Side-chain changes in a nanobody against a secreted Thalassomonas protein

The surface covered by the binder was a largely helical face of a secreted protein from Thalassomonas, where leucine, methionine and alanine side chains lay beside charged and polar ones. The binder was a nanobody, a single antibody domain with three binding loops, CDR1 to CDR3. Every structure and binding effect described here was predicted by computation, not measured.

Target sequence, possibly one domain of the protein: MSYSPVASALIALLACQDSAILQIAKASTPEKKAYFQRQEAKIMCCFLDLLNELSEEGQQQILKVVKVEI

Starting nanobody: QVQLVESGGGLVQPGGSLRLSCAASGFTISRYRMSWVRQAPGEGFEWVSSIFPDGFTMDGDSAKGRFTTSRDDAKNTLYLQMSNLQPEDTGVYYCATAINYDDQRYAASWGQGTQVTVSS

Structure prediction before any mutation:
Amino acid sequence: MSYSPVASALIALLACQDSAILQIAKASTPEKKAYFQRQEAKIMCCFLDLLNELSEEGQQQILKVVKVEI
Amino acid sequence: QVQLVESGGGLVQPGGSLRLSCAASGFTISRYRMSWVRQAPGEGFEWVSSIFPDGFTMDGDSAKGRFTTSRDDAKNTLYLQMSNLQPEDTGVYYCATAINYDDQRYAASWGQGTQVTVSS
């Protein structure tokens, strides 16, 4: 089965998570840092909500981690 | 190689306490956001809590007031102290990280989980 719209959204949320993490590292004030930490947590919640829409097979496909051995 | 191994789960009575551990290898946990996530039988995944590199923690609704997330950087281990456990807390508890390798910016890593069962 190719990617569904839900699976495509999950992959996009991972990219949003990376962006939030970068903004946390770049934050110039404690207030901006806390704001992006809260956004990262919301992205995690959204990711799990959408993941829960998939079948067990789809969930396993998304949760598999591709690891590069060095 | 990144690896997360959860432990400390078990059977407890309602009102009881447990401390879960997540031993990490292949990376330094203090450099990444770490999270606890759980899944009850027949239900979806639920975010429990996160801890950030600076030590700031955020708790999901189910964890507020009862669970404390911490880490021991010398042991490279994440902890979840759970108190006043109820049957609704039964499930498999996973630790997760948002690791960015140079070539795998979108990868997420989860452990295999540890079972928590709250029953009389």

Residues were numbered sequentially along each chain, not by an antibody scheme. At the start, the binder's framework residues Val37, Phe45, Trp47 and Trp110 covered a nonpolar patch that included target Met44, Leu48 and Leu63, while its loops reached target Asp18, Gln37 and Glu40. Each round altered the working design, the best one found up to that point.

Round 1 put lysine in place of Arg33 in CDR1 and isoleucine in place of Gln104 in CDR3, and predicted association was disfavored relative to the starting design. The lysine kept the salt bridge to target Glu40, but Ile104 only grazed target Ile70, whereas glutamine had rested against target Val68. The two effects could not be separated.

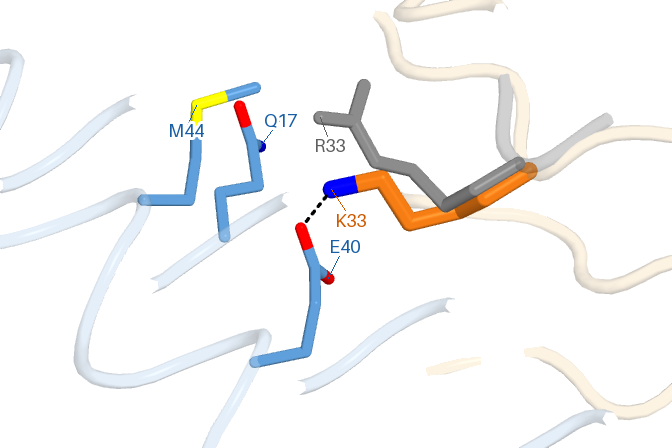
Lysine (orange) in place of binder Arg33 (gray), with target Gln17, Glu40 and Met44 (blue). These views use one predicted model apiece and draw its polar contacts as dashes; the text follows the consensus of the predictions, so the two can differ.

In round 2, with leucine in place of Arg33, serine in place of Phe56 in CDR2 and leucine in place of Ser109 in CDR3, the binder was predicted to bind worse. It could not be placed reliably on the target. Leucine cannot form arginine's salt bridge to target Glu40, and serine lacks the ring that had covered target Gln37, so either loss may have contributed.

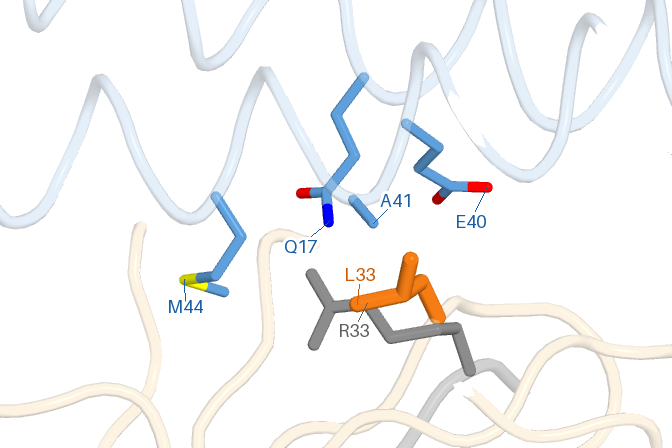
Leucine in place of binder Arg33, with target Gln17, Glu40, Ala41 and Met44.

Round 3 added glutamine in place of Ser35, threonine in place of Asn100 and arginine in place of Tyr106, which together were expected to weaken binding. No dependable pose emerged. Ser35 in CDR1 and Tyr106 in CDR3 had only brushed the target, whereas Asn100 had made a hydrogen bond to target Asp18 that the shorter threonine may have missed.

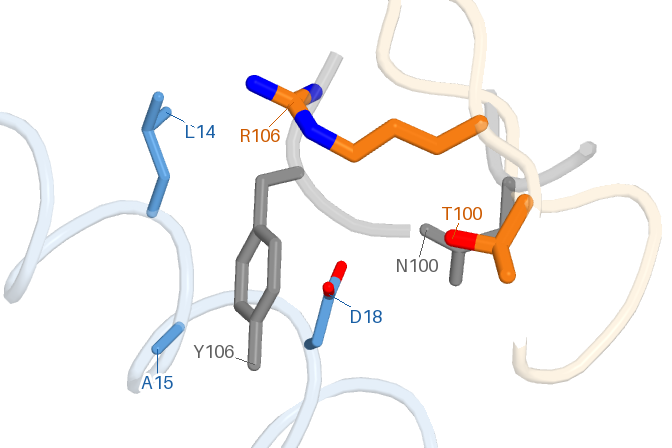
Arginine and threonine in place of binder Tyr106 and Asn100, laid onto the earlier pose, with target Leu14, Ala15 and Asp18.

In round 4, lysine in place of Arg33, threonine in place of Arg105 and lysine in place of Tyr106 shifted computed binding unfavorably. Arg105 and Tyr106 had made only glancing contact with target Asp18 and Leu14, respectively. The new pose was too uncertain to explain the result, and the starting sequence remained the working design.

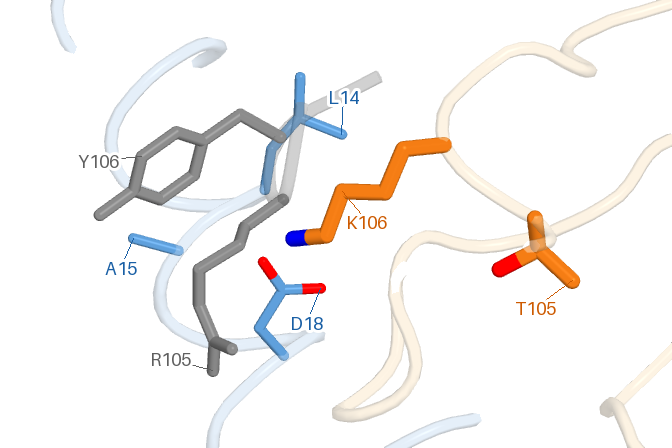
Lysine and threonine in place of binder Tyr106 and Arg105, laid onto the earlier pose, with target Leu14, Ala15 and Asp18.

For the round 5 binder, carrying tyrosine in place of Phe52, tryptophan in place of Tyr106 and serine in place of Ala108, predicted association was favored over the working design. In CDR2, Tyr52 kept the ring packing against target Ile24 and Gln37 and added hydrogen bonds to Glu40 and the Gln37 backbone, as its extra hydroxyl would allow. In CDR3, the larger Trp106 lay against target Asp18 and Ile21, while Ser108 skimmed target Val66 and Lys67.

The pose also shifted, bringing binder Val2 and Tyr101 onto target Ile70 and breaking the salt bridge between binder Asp54 and target Lys33. Both new aromatic residues offered plausible reasons for the gain, though neither was tested alone. All three changes were carried forward.

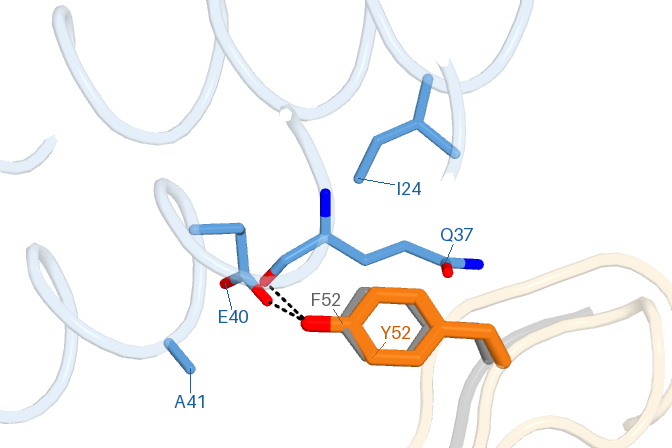
Tyrosine in place of binder Phe52, with target Ile24, Gln37, Glu40 and Ala41.

With glutamine in place of Asp54 in CDR2 and threonine in place of Arg105, the round 6 binder was modelled as binding worse. Gln54 stayed in faint contact with target Lys33, Thr105 grazed target Ile70, and binder Val2 lost its packing there. Removing a negative charge near the target lysine may have mattered even without a steady salt bridge.

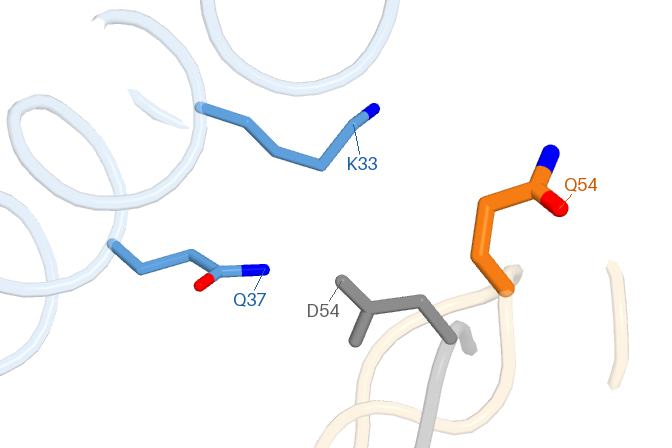
Glutamine in place of binder Asp54, with target Lys33 and Gln37.

Adding leucine in place of Arg33 and methionine in place of Tyr52 in round 7 was expected to make binding far weaker. The pose was unresolved, but both replaced residues had bonded to target Glu40, and two nonpolar substitutes probably left that carboxylate without a partner.

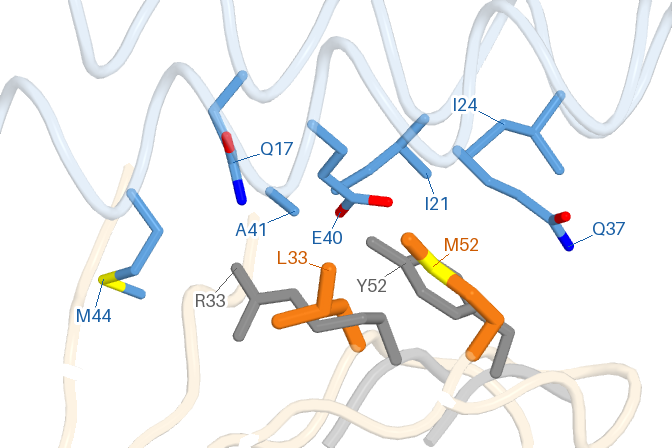
Methionine and leucine in place of binder Tyr52 and Arg33, with target residues including Ile24, Gln37 and Glu40.

In round 8, arginine in place of Tyr52 and methionine in place of Phe56 shifted predicted binding sharply for the worse. Both rings had rested on target Gln37. Flexible chains may have been poor substitutes for those flat surfaces, although there was no trustworthy pose to confirm this.

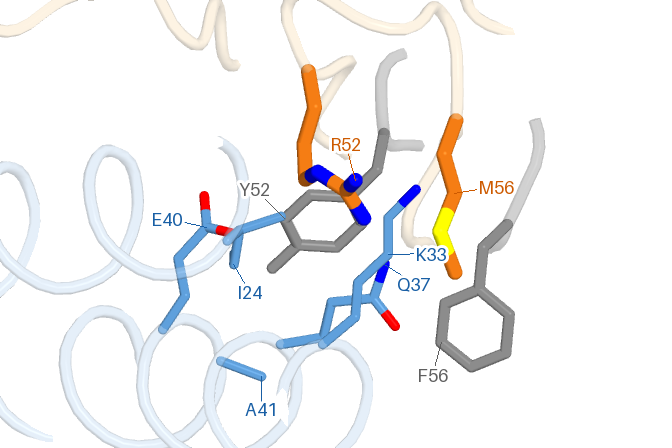
Arginine and methionine in place of binder Tyr52 and Phe56, with target residues including Ile24, Lys33, Gln37 and Glu40.

For the round 9 binder, carrying alanine in place of Asp54 and serine in place of Ala98 in CDR3, computed association was disfavored. Ser98 gained a hydrogen bond to target Asp18, and binder Arg33 gained one to target Gln17. However, Ala54 made no lasting contact and Trp106 came off target Ile21, losses that apparently outweighed the new bonds.

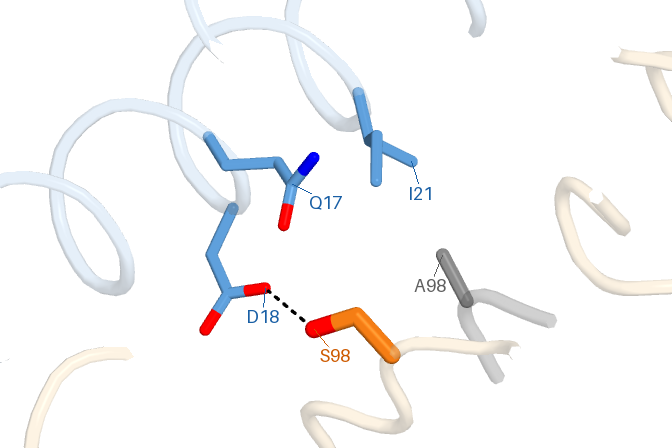
Serine in place of binder Ala98, with target Gln17, Asp18 and Ile21.

With lysine in place of Tyr52 and threonine in place of Ser109, the round 10 binder was predicted to bind far worse. Its placement was uncertain. Ser109 had only brushed target Val66, so the likelier cause was the loss of tyrosine's packing and hydrogen bonds, even though lysine could in principle pair with target Glu40.

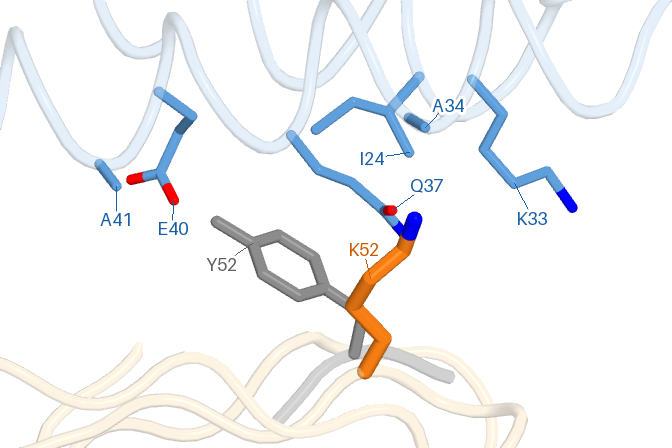
Lysine in place of binder Tyr52, laid onto the earlier pose, with target residues including Ile24, Gln37 and Glu40.

Round 11 introduced lysine in place of Arg33 alone, and binding was expected to be weaker. The salt bridge to target Glu40 survived, but the pose moved: binder Val2 and Tyr101 left target Ile70, while Asp54 regained its bridge to target Lys33. Positive charge alone thus seemed insufficient, perhaps because arginine's longer reach and flat guanidinium group positioned the binder better.

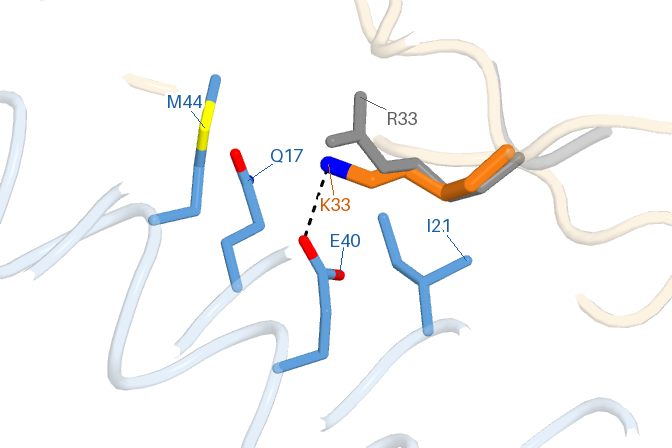
Lysine in place of binder Arg33, with target Gln17, Ile21, Glu40 and Met44.

In round 12, leucine in place of Arg33, histidine in place of Asp54 and arginine in place of Tyr101 caused a large unfavorable shift in modelled binding. No reliable structure resulted. The changes spanned all three loops, removing the arginine paired with target Glu40, the acid near target Lys33 and the ring against target Ile70.

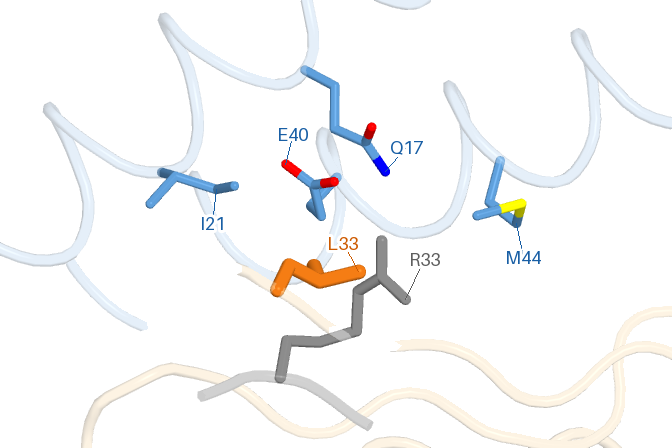
Leucine in place of binder Arg33, with target Gln17, Ile21, Glu40 and Met44.

For the round 13 binder, carrying leucine in place of Ala107 in CDR3, predicted association was about on par with the working design. Alanine had sat against target Ile70, but the larger leucine found no steady partner. Binder Val2 and Trp106 lost packing on target Ile70 and Ile21, possibly offset by a restored salt bridge from Asp54 to target Lys33. The change was not kept.

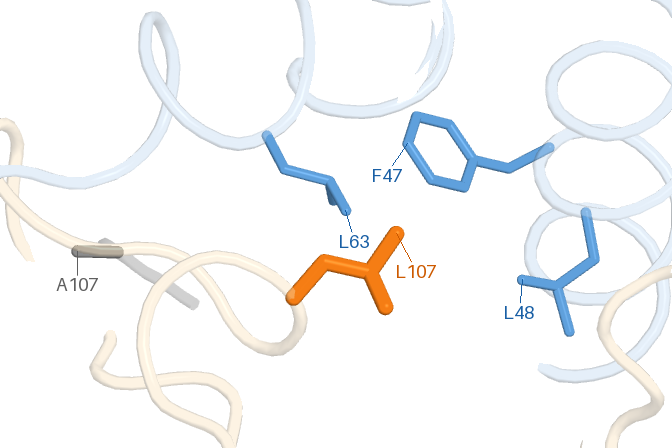
Leucine in place of binder Ala107, the old binder laid onto the new pose, with target Phe47, Leu48 and Leu63.

With leucine in place of Asp54 as its only change, the round 14 binder was predicted to bind far worse. Aspartate's light contacts with target Lys33 and Gln37 did not explain so large a loss, and the variant had no settled pose. A bulky nonpolar group may have been poorly tolerated beside those polar residues.

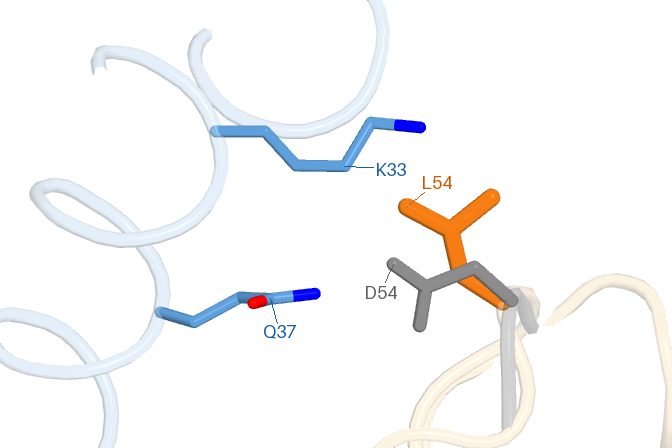
Leucine in place of binder Asp54, laid onto the earlier pose, with target Lys33 and Gln37.

Adding phenylalanine in place of Tyr52 and glycine in place of Asp54 in round 15 was expected to make binding much weaker. The new contacts could not be assigned. The pair removed a hydroxyl and a carboxylate, presumably leaving CDR2 less able to match target Lys33, Gln37 and Glu40.

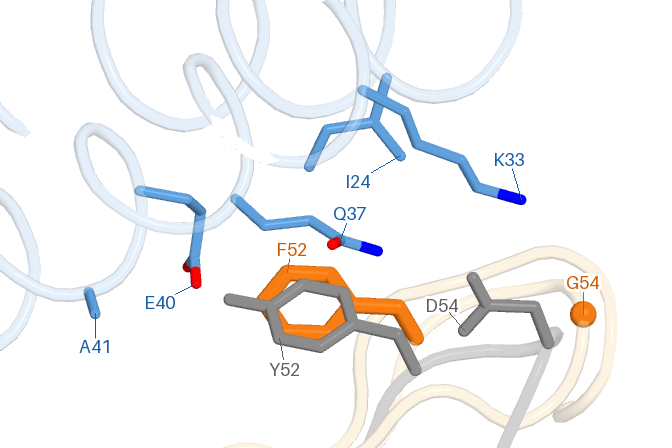
Phenylalanine and glycine in place of binder Tyr52 and Asp54, with target residues including Lys33, Gln37 and Glu40.

In round 16, asparagine in place of Tyr52 and valine in place of Trp106 shifted computed binding strongly for the worse. The pose was again doubtful. The smaller side chains probably could not cover target Ile24 and Gln37, or Asp18 and Ile21, as the rings had. The working design remained that of round 5.

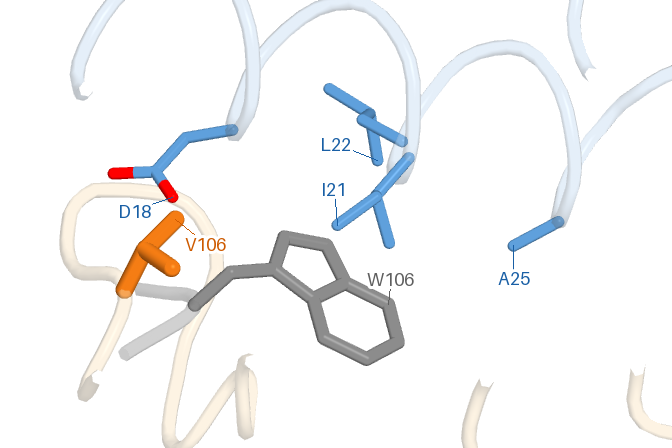
Valine in place of binder Trp106, laid onto the earlier pose, with target Asp18, Ile21, Leu22 and Ala25.

For the round 17 binder, carrying leucine in place of Met58 in CDR2 and serine in place of Ile99 in CDR3, predicted association was favored over the working design. Leu58 kept methionine's packing against target Gln37 and Arg38 but not Ala41, and neither residue at binder position 99 steadily touched the target. As the pose shifted, binder Val2 and Tyr101 left target Ile70, and Trp106 left target Asp18. These contacts did not explain the gain. Both changes were carried forward.

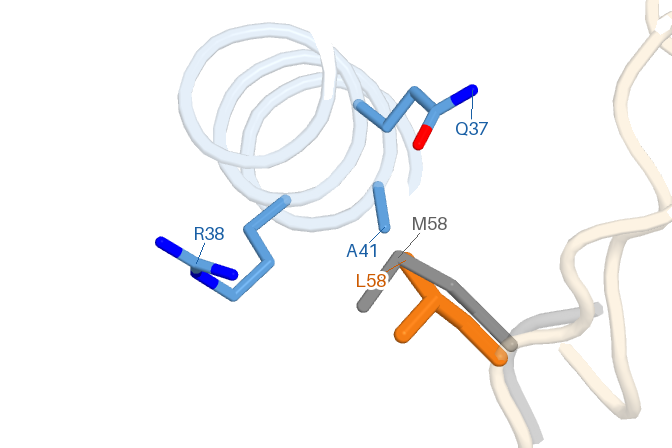
Leucine in place of binder Met58, with target Gln37, Arg38 and Ala41.

With arginine in place of Ala98, the round 18 binder was predicted to bind better. Alanine had scarcely reached target Ile21, whereas arginine lay along target Leu14 and Ile21 and formed a salt bridge with Asp18. Its hydrocarbon stem and charged tip seemed well matched to an acid flanked by nonpolar residues. The pose adjusted, and binder Trp106 settled against target Asp18, Ile21 and Leu22. The change was kept.

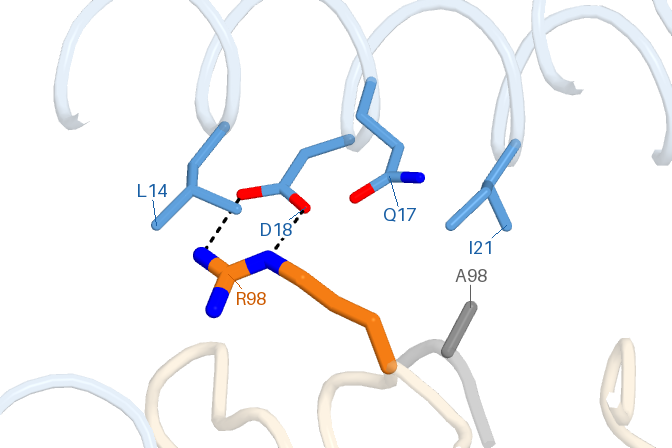
Arginine in place of binder Ala98, with target Leu14, Gln17, Asp18 and Ile21.

The best design overall came from round 18 and differed from the start by Tyr52, Leu58, Arg98, Ser99, Trp106 and Ser108. Its predicted binding was far better than that of the starting nanobody, and its interface was modelled with confidence.

Final nanobody: QVQLVESGGGLVQPGGSLRLSCAASGFTISRYRMSWVRQAPGEGFEWVSSIYPDGFTLDGDSAKGRFTTSRDDAKNTLYLQMSNLQPEDTGVYYCATRSNYDDQRWASSWGQGTQVTVSS

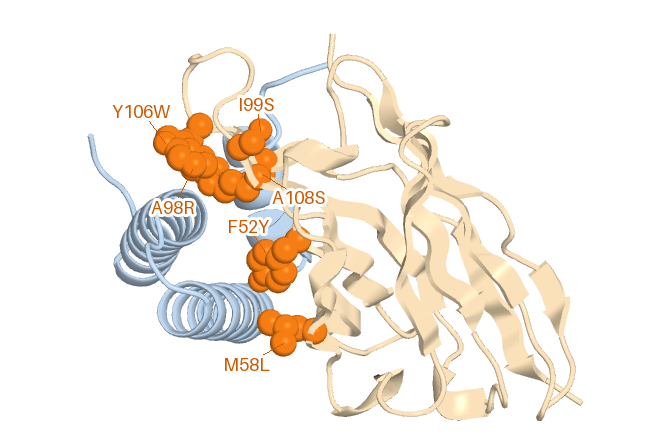
The final complex, with the target pale blue, the binder pale orange and the side chains that differ from the start as orange spheres.

The predictions favored a binder that met the target's charges while covering the nonpolar surface beside them. That meant arginine at binder position 33 for target Glu40, arginine at 98 for target Asp18, and aspartate at 54 for target Lys33 and Gln37, each supported by a single-change round. They also favored tyrosine at 52, packing and hydrogen bonding around target Ile24, Gln37 and Glu40, and tryptophan at 106 over target Asp18, Ile21 and Leu22, although these were only varied alongside other changes. Binder Phe56 and Leu58 supplied further packing around target Gln37, and Ser108 made a backbone hydrogen bond with target Val66. The hydrophobic framework residues Val37, Phe45, Trp47 and Trp110 covered the patch around target Leu48 but were never varied.

The predictions disfavored lysine at binder position 33 and, strongly, leucine at 54. More broadly, every variant that gave up Arg33, Tyr52, Asp54, Phe56 or Trp106 was predicted to bind worse, which argued against trading away those charges and rings.